User: The target is a peptidase inhibitor I78 family protein from Roseicyclus.

Target sequence: MRPMIALALALLPACVQAQSDDACGAAGFQGLIGQTGQIARLLELAQPARVIGPGDMVTMDYRPDRINFEIDDHDRIAVVRCG

Starting binder: QVIEYEEKEEVRPPNPPSGSPRLLYRYARIRKEGNRYSVLFKLILRRPDGSLQPAQIRVPTDDEDEVREYREMFQRLYDVLASQ

A model of the two together, with the target as the first chain:
Amino acid sequence: MRPMIALALALLPACVQAQSDDACGAAGFQGLIGQTGQIARLLELAQPARVIGPGDMVTMDYRPDRINFEIDDHDRIAVVRCG
Amino acid sequence: QVIEYEEKEEVRPPNPPSGSPRLLYRYARIRKEGNRYSVLFKLILRRPDGSLQPAQIRVPTDDEDEVREYREMFQRLYDVLASQ
């Protein structure tokens, strides 16, 4: 499987708005919310991934292709998002 | 090596809807080599644009309770992802 190097020619602002909140594929993993954080730690994905524990400091950079798994105080996945 | 469990399934919905990722493939294998288990789960999701999202989990363990926990975890994950 080859990654698509999408020559995403940014068309007018409407196409820029189409830079998906889901560039990292977070929509496909929403079902993980409520599951043990161990799934997030064990997952091997093609995209960059970050597991954010309670109280973790995260970098201020935003990477639309990086998937983030935010873990709550009960070691459950609370949020799955791009950034 | 001894394969304790192996299951694979290509999931093909009749008319895939646009707008949400679809599970296309799941694979699970549990293998024992000596005192160690090797647990492998693989998934492939397809995004609405047709691109593929592979995911996998690989866990070596010598704890049979962990093997059972991971198998149960994967079953729940599969059920959720297949139904969305």
């Amino acid at each position: 499987m080859r990654p698509m190097i999408a020559l995403a020619l940014a068309l007018l602002p409407a196409c820029v708005q189409a830079q998906s909140d889901d560039a990292c594929g977070a929509a496909g993993f929403q079902g993980l919310i409520g599951q043990t954080g161990q799934i997030a730690r064990l997952l091997e994905l093609a995209q960059p991934a970050r597991v954010i524990g309670p109280g973790d400091m995260v970098t201020m950079d935003y990477r639309p292709d990086r998937i983030n798994f935010e873990i709550d105080d009960h070691d459950r996945i609370a949020v799955v998002r791009c950034g | 090596q001894v394969i304790e469990y192996e299951e694979k399934e290509e999931v093909r919905p009749p008319n895939p809807p646009s707008g949400s990722p679809r599970l296309l493939y799941r694979y699970a294998r549990i293998r024992k080599e000596g005192n160690r288990y090797s647990v492998l789960f693989k998934l492939i999701l397809r995004r609405p644009d047709g691109s593929l999202q592979p995911a996998q989990i690989r866990v070596p363990t010598d704890d049979e309770d962990e093997v059972r926990e991971y198998r149960e975890m994967f079953q729940r994950l599969y059920d959720v992802l297949a139904s969305q």

Advisor: All structures and binding effects here are model predictions, not experimental findings.

User: Suppose the first trial introduces L52->I, R58->K and Y70->E into the binder. L52 has no steady contact, R58 forms a salt bridge with target E44, and helix residue Y70 rests on target L42. What happens to binding?

Advisor: It probably weakens greatly. K58 and E70 only graze their partners. Losing the salt bridge and putting a charge beside a leucine could both contribute.

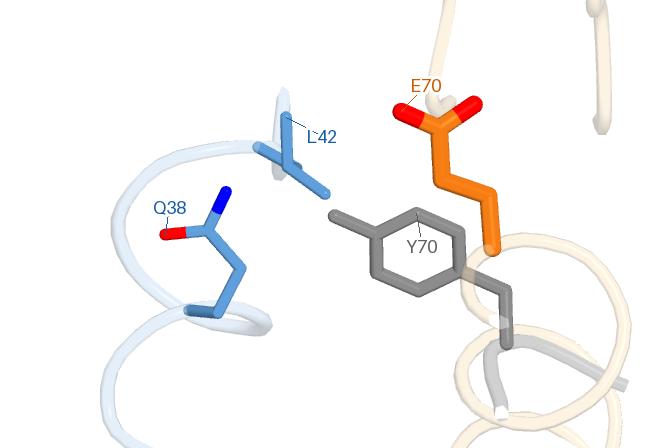
Y70->E near target Q38 and L42, with the old side chain gray, the new one orange and target residues blue. The close-ups each come from a single predicted structure, whose polar contacts are dashed; the text goes by what most predictions agree on, which may be fewer bonds.

User: What is your best estimate for the strand replacements Q56->M and V59->T? Q56 hydrogen-bonds to target E44 through both backbone and side chain, and V59 touches target L42.

Advisor: Binding weakens, by this estimate. M56 keeps the backbone pairing and packing but loses the side-chain hydrogen bond, while the more polar T59 leaves L42. Either loss may matter.

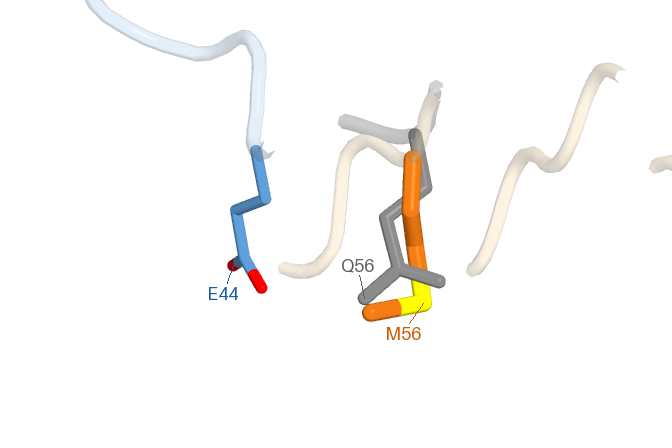
Q56->M beside target E44.

User: Would K8->R in the first strand and A82->L in the helix hurt the binder's grip? Neither position steadily touches the target.

Advisor: No, predicted binding improves, and this becomes the incumbent. Neither new residue contacts the target, so the effect may be indirect. Elsewhere, binder R47 gains contact with target G25 and binder Q53 hydrogen-bonds to target Q47, while binder L45 and P54 lose some packing.

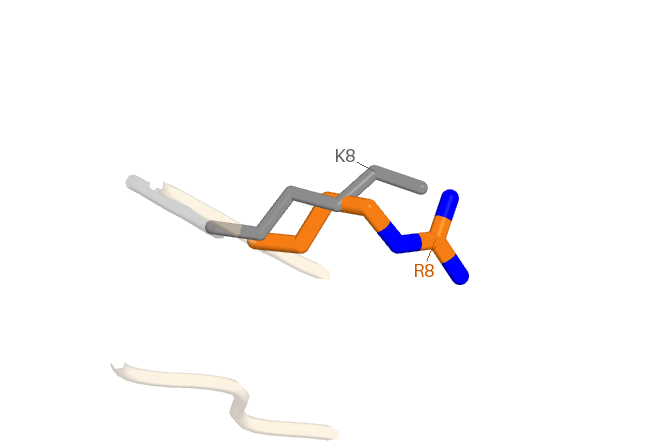
K8->R, with no target residue close enough to draw.

User: Should I57->T, M73->V and L77->I go into affinity maturation? Binder I57 contacts target L42 and L43, M73 contacts target Q38, I39 and L42, and L77 contacts target L32.

Advisor: No; they seem to undermine binding severely, and no reliable pose emerges. Threonine adds polarity against a hydrophobic patch, and the beta-branched valine and isoleucine may suit the helix poorly.

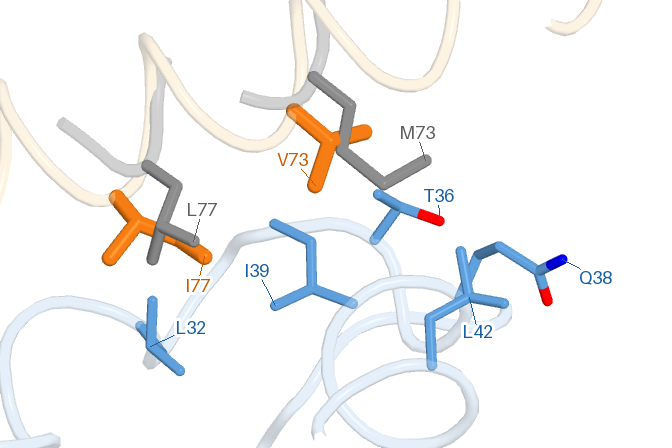
M73->V and L77->I, overlaid on the earlier pose, near target L32, T36, Q38, I39 and L42.

User: Suppose the helix takes Y70->Q, M73->L and L77->W, where it meets target L42, the patch around I39, and L32, respectively. What happens?

Advisor: Binding likely falls sharply. W77 reaches target F29, L32, I39 and L43, but Q70 scarcely meets L42, L73 shifts to target T36 and I39, and binder Q84 loses its hydrogen bonds. Tryptophan's broader reach apparently does not rescue this combination.

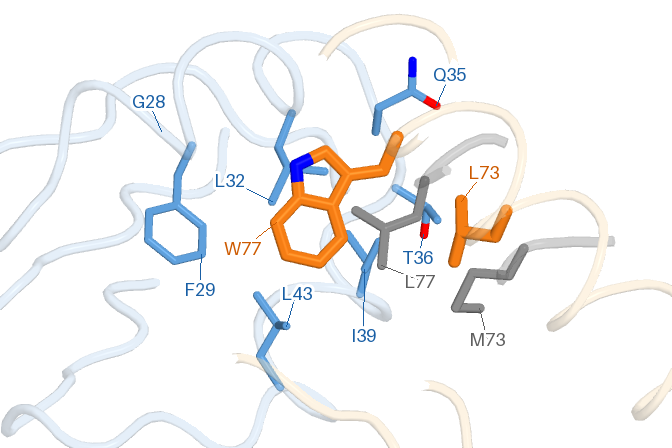
M73->L and L77->W among target G28, F29, L32, Q35, T36, I39 and L43.

User: Can you estimate Q53->D with R58->Y? Strand residue Q53 lies against target F29 and hydrogen-bonds to target Q47; R58 pairs with target E44.

Advisor: Binding is predicted to weaken. D53 only brushes target G25 and Q47, and Y58 has no steady partner. Aspartate may be too short, and tyrosine lacks the positive charge that complements E44.

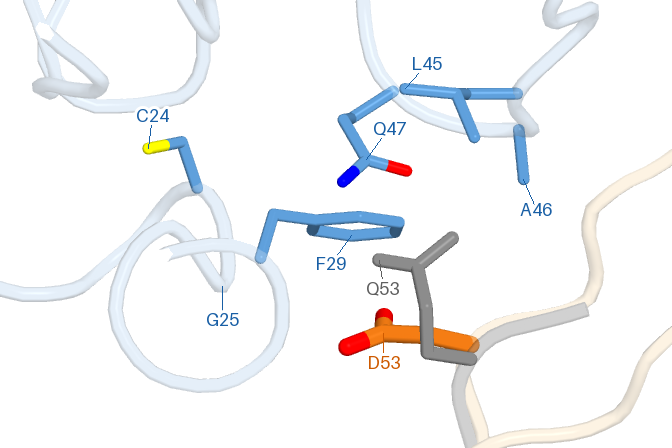
Q53->D near target C24, G25, F29, L45, A46 and Q47.

User: Would K42->E and I57->M hurt the grip? Binder K42 has no steady contact, while I57 sits against target L42 and L43.

Advisor: Yes, predicted binding is much weaker. M57 keeps both partners and adds target I39, and E42 makes no steady contact, so the contacts explain little. The charge reversal or the loss of a strand-favoring isoleucine could be responsible.

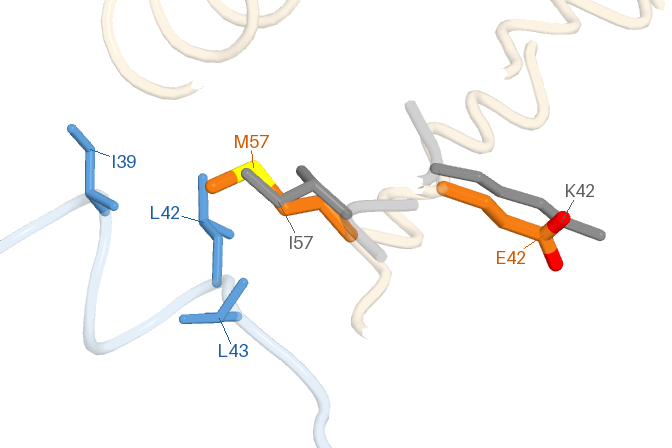
I57->M and K42->E, with target I39, L42 and L43.

User: Should P48->Y and Y70->D go forward? Loop residue P48 skims target A27, and Y70 covers target L42.

Advisor: No; modelled binding suffers badly. Y48 settles against A27, but D70 hardly reaches L42. Glutamate, glutamine and aspartate at 70 all accompany large losses, suggesting that L42 prefers tyrosine's broad ring, though each comes with other replacements.

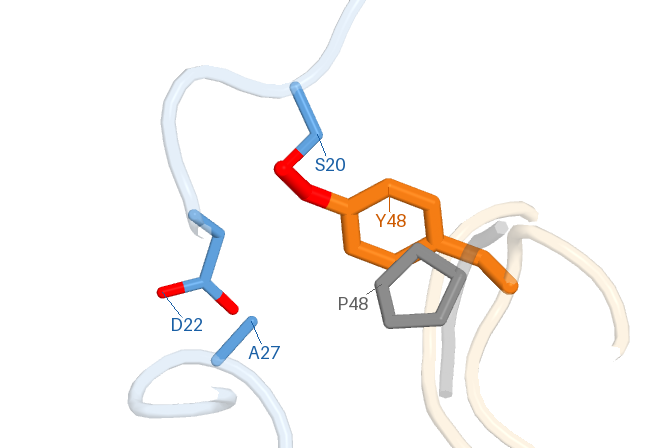
P48->Y near target S20, D22 and A27.

User: Suppose Q53->S and Q56->N are introduced, where the glutamines engage target F29 and Q47, and target E44, respectively. What follows?

Advisor: Binding probably drops steeply. S53 barely reaches Q47, and N56 retains only the backbone bond to E44. Both side chains stay polar, so reach seems to matter too.

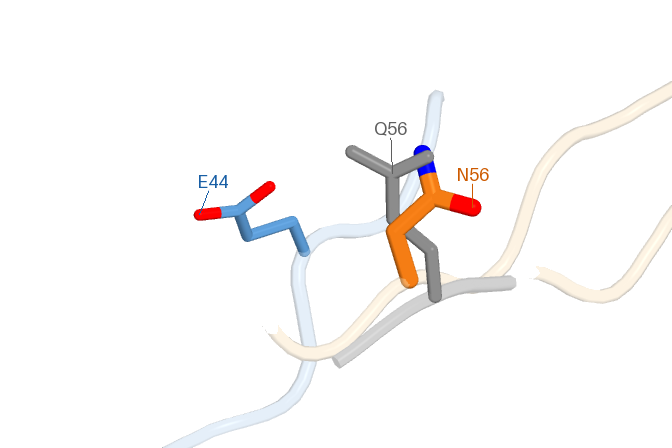
Q56->N beside target E44.

User: What is your estimate for Q53->N, Q56->Y and V80->F? The glutamines hold those same partners, and helix residue V80 nestles against target G31, L32 and Q35.

Advisor: Weaker binding, by this estimate. N53 keeps the Q47 bond but leaves F29, and Y56 loses the side-chain bond to E44. F80 shifts to target Q30 and G31, and its bulk may explain why binder Q84 loses its hydrogen bonds.

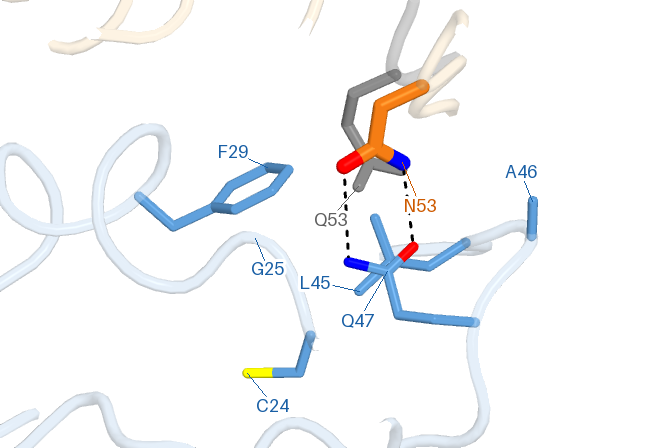
Q53->N near target C24, G25, F29, L45, A46 and Q47.

User: Would R8->E, E10->L and L43->M hurt? None of these binder strand positions has a steady target contact.

Advisor: Yes, binding is expected to weaken. The new residues also stay off the target, though binder M73 loses target L42. The cause is unclear, perhaps a change in the binder's charge or fold.

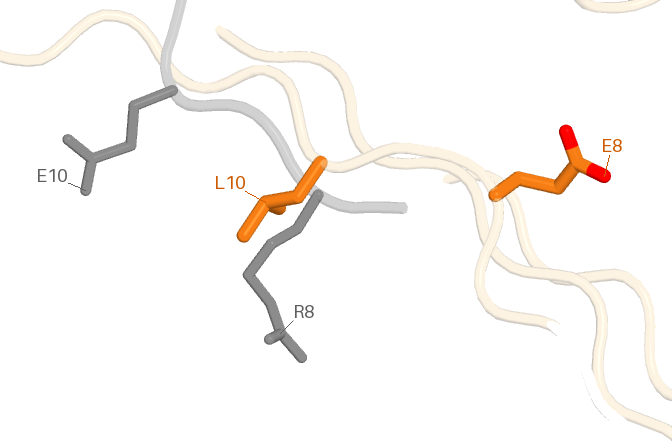
R8->E and E10->L, with the old binder overlaid on the new pose and no target residue close enough to draw.

User: Should P21->V and M73->L go into maturation? Loop residue P21 touches target A27 and G28; M73 spans target Q38, I39 and L42.

Advisor: They are optional; predicted binding is about the same, and the incumbent stays. V21 keeps both partners, while L73 holds only I39. Both positions seem to tolerate these hydrophobic substitutes, so M73->L alone probably does not explain the fifth trial's loss.

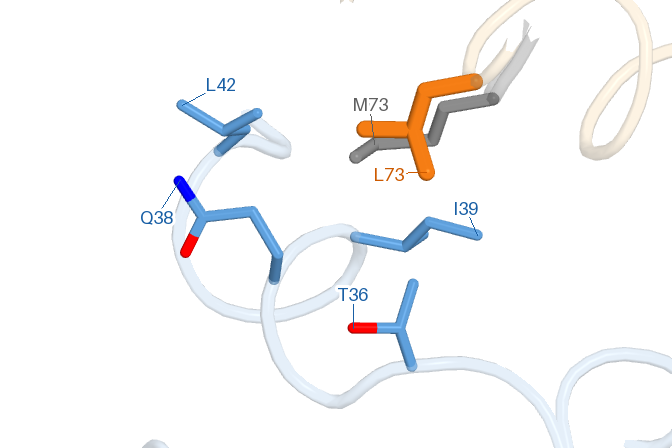
M73->L near target T36, Q38, I39 and L42.

User: Suppose the binder takes Q53->T and V80->Q. Q53 meets target F29 and Q47, and V80 meets target G31, L32 and Q35. What happens?

Advisor: Binding likely weakens drastically, and the model cannot place the binder with confidence. Threonine may fall short of Q47, while glutamine puts a polar group against L32.

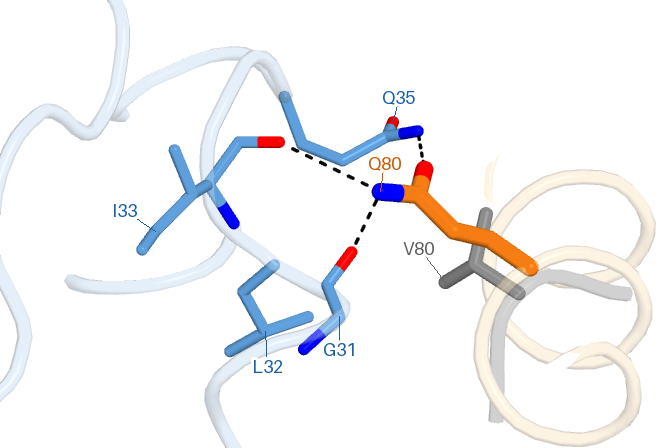
V80->Q near target G31, L32, I33 and Q35.

User: How do you estimate Q53->I, I57->V and L81->N? Q53 contacts target F29 and Q47, I57 contacts target L42 and L43, and helix residue L81 grazes target G28.

Advisor: Far weaker binding is predicted, with no dependable pose. Isoleucine's side chain cannot hydrogen-bond to Q47, valine may underfill the leucine patch, and asparagine tends to destabilize helices. Their effects cannot be separated.

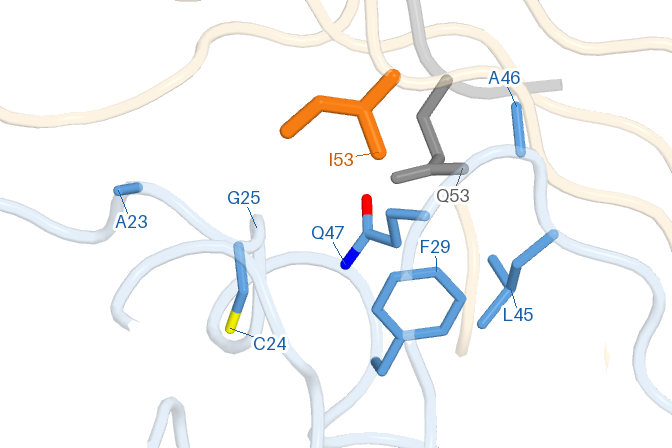
Q53->I near target A23, C24, G25, F29, L45, A46 and Q47.

User: Would A55->N and Q84->N hurt? Strand residue A55 lightly touches target F29, L43, E44 and L45; terminal Q84 hydrogen-bonds to the backbone of target G28 and G31.

Advisor: Yes, predicted binding is far weaker, and the pose is uncertain. N55 may crowd a largely hydrophobic spot, and N84 may be too short to reach that backbone.

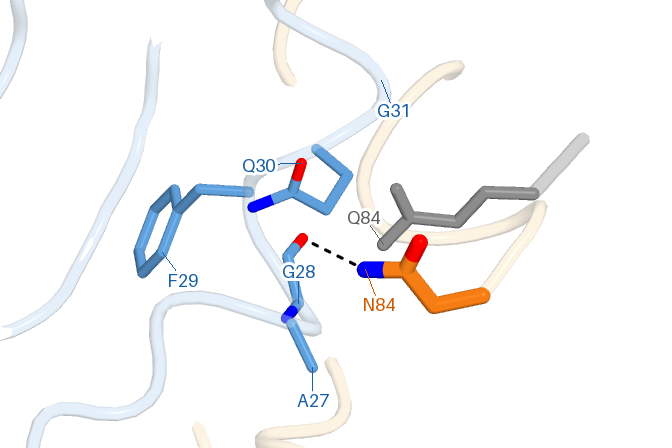
Q84->N near target A27, G28, F29, Q30 and G31.

User: Should P54->F, R76->Y and L77->P go forward? Binder P54 skims target E44, L45 and A46, R76 skims target Q35, and L77 rests on target L32.

Advisor: No; they seem to damage binding heavily, leaving no trustworthy pose. Proline within the contacting helix is a plausible cause, since it disrupts backbone hydrogen bonding, but the new aromatics may contribute.

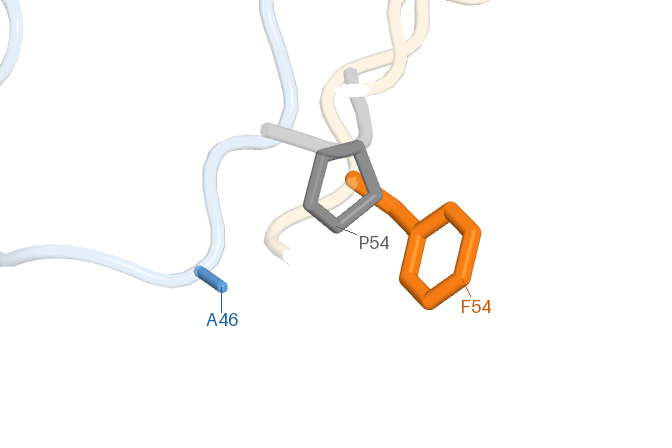
P54->F beside target A46.

User: Suppose V39->L, L45->Q and R76->T are introduced. Binder V39 has no steady contact, strand residue L45 lies against target F29, and R76 grazes target Q35. What happens?

Advisor: Binding likely improves, making this the incumbent. Q45 trades the F29 contact for packing on target G28 and a hydrogen bond to its backbone, which glycine leaves accessible. L39 stays off the target and T76 still only grazes Q35. The new bond is a plausible reason, although no variant isolates it.

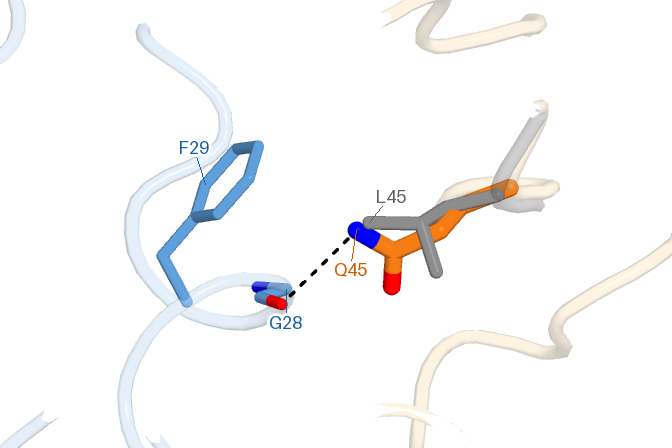
L45->Q beside target G28 and F29.

User: Which design is best overall, and what does this target want?

Advisor: The best predicted binder carries K8->R, V39->L, L45->Q, R76->T and A82->L.

Final sequence: QVIEYEEREEVRPPNPPSGSPRLLYRYARIRKEGNRYSLLFKLIQRRPDGSLQPAQIRVPTDDEDEVREYREMFQTLYDVLLSQ

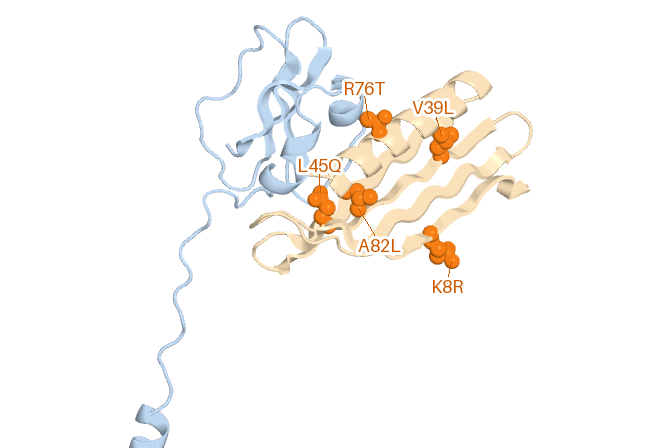
The final complex, with the target pale blue, the binder pale orange and side chains differing from the start as orange spheres.

The predictions favor hydrophobic cover for target L32, I39, L42 and L43, supplied by binder I57, Y70, M73, L77 and V80. Position 70 seems to need its ring and 80 a compact nonpolar side chain, while 73 tolerates leucine.

Around that patch, they favor long polar side chains. Binder Q56 and R58 engage target E44 through backbone pairing, a side-chain hydrogen bond and a salt bridge. Binder Q53 spans target F29 and Q47, Q45 and Q84 bond to the target backbone at G28, Q84 also reaches G31, and R47 bonds to the backbone of target A23.

They disfavor shortening Q53, Q56 or Q84, removing arginine from 58, placing polar groups against the target's leucines, and putting proline in the helix. Because every trial combines replacements, these preferences for individual positions remain inferences.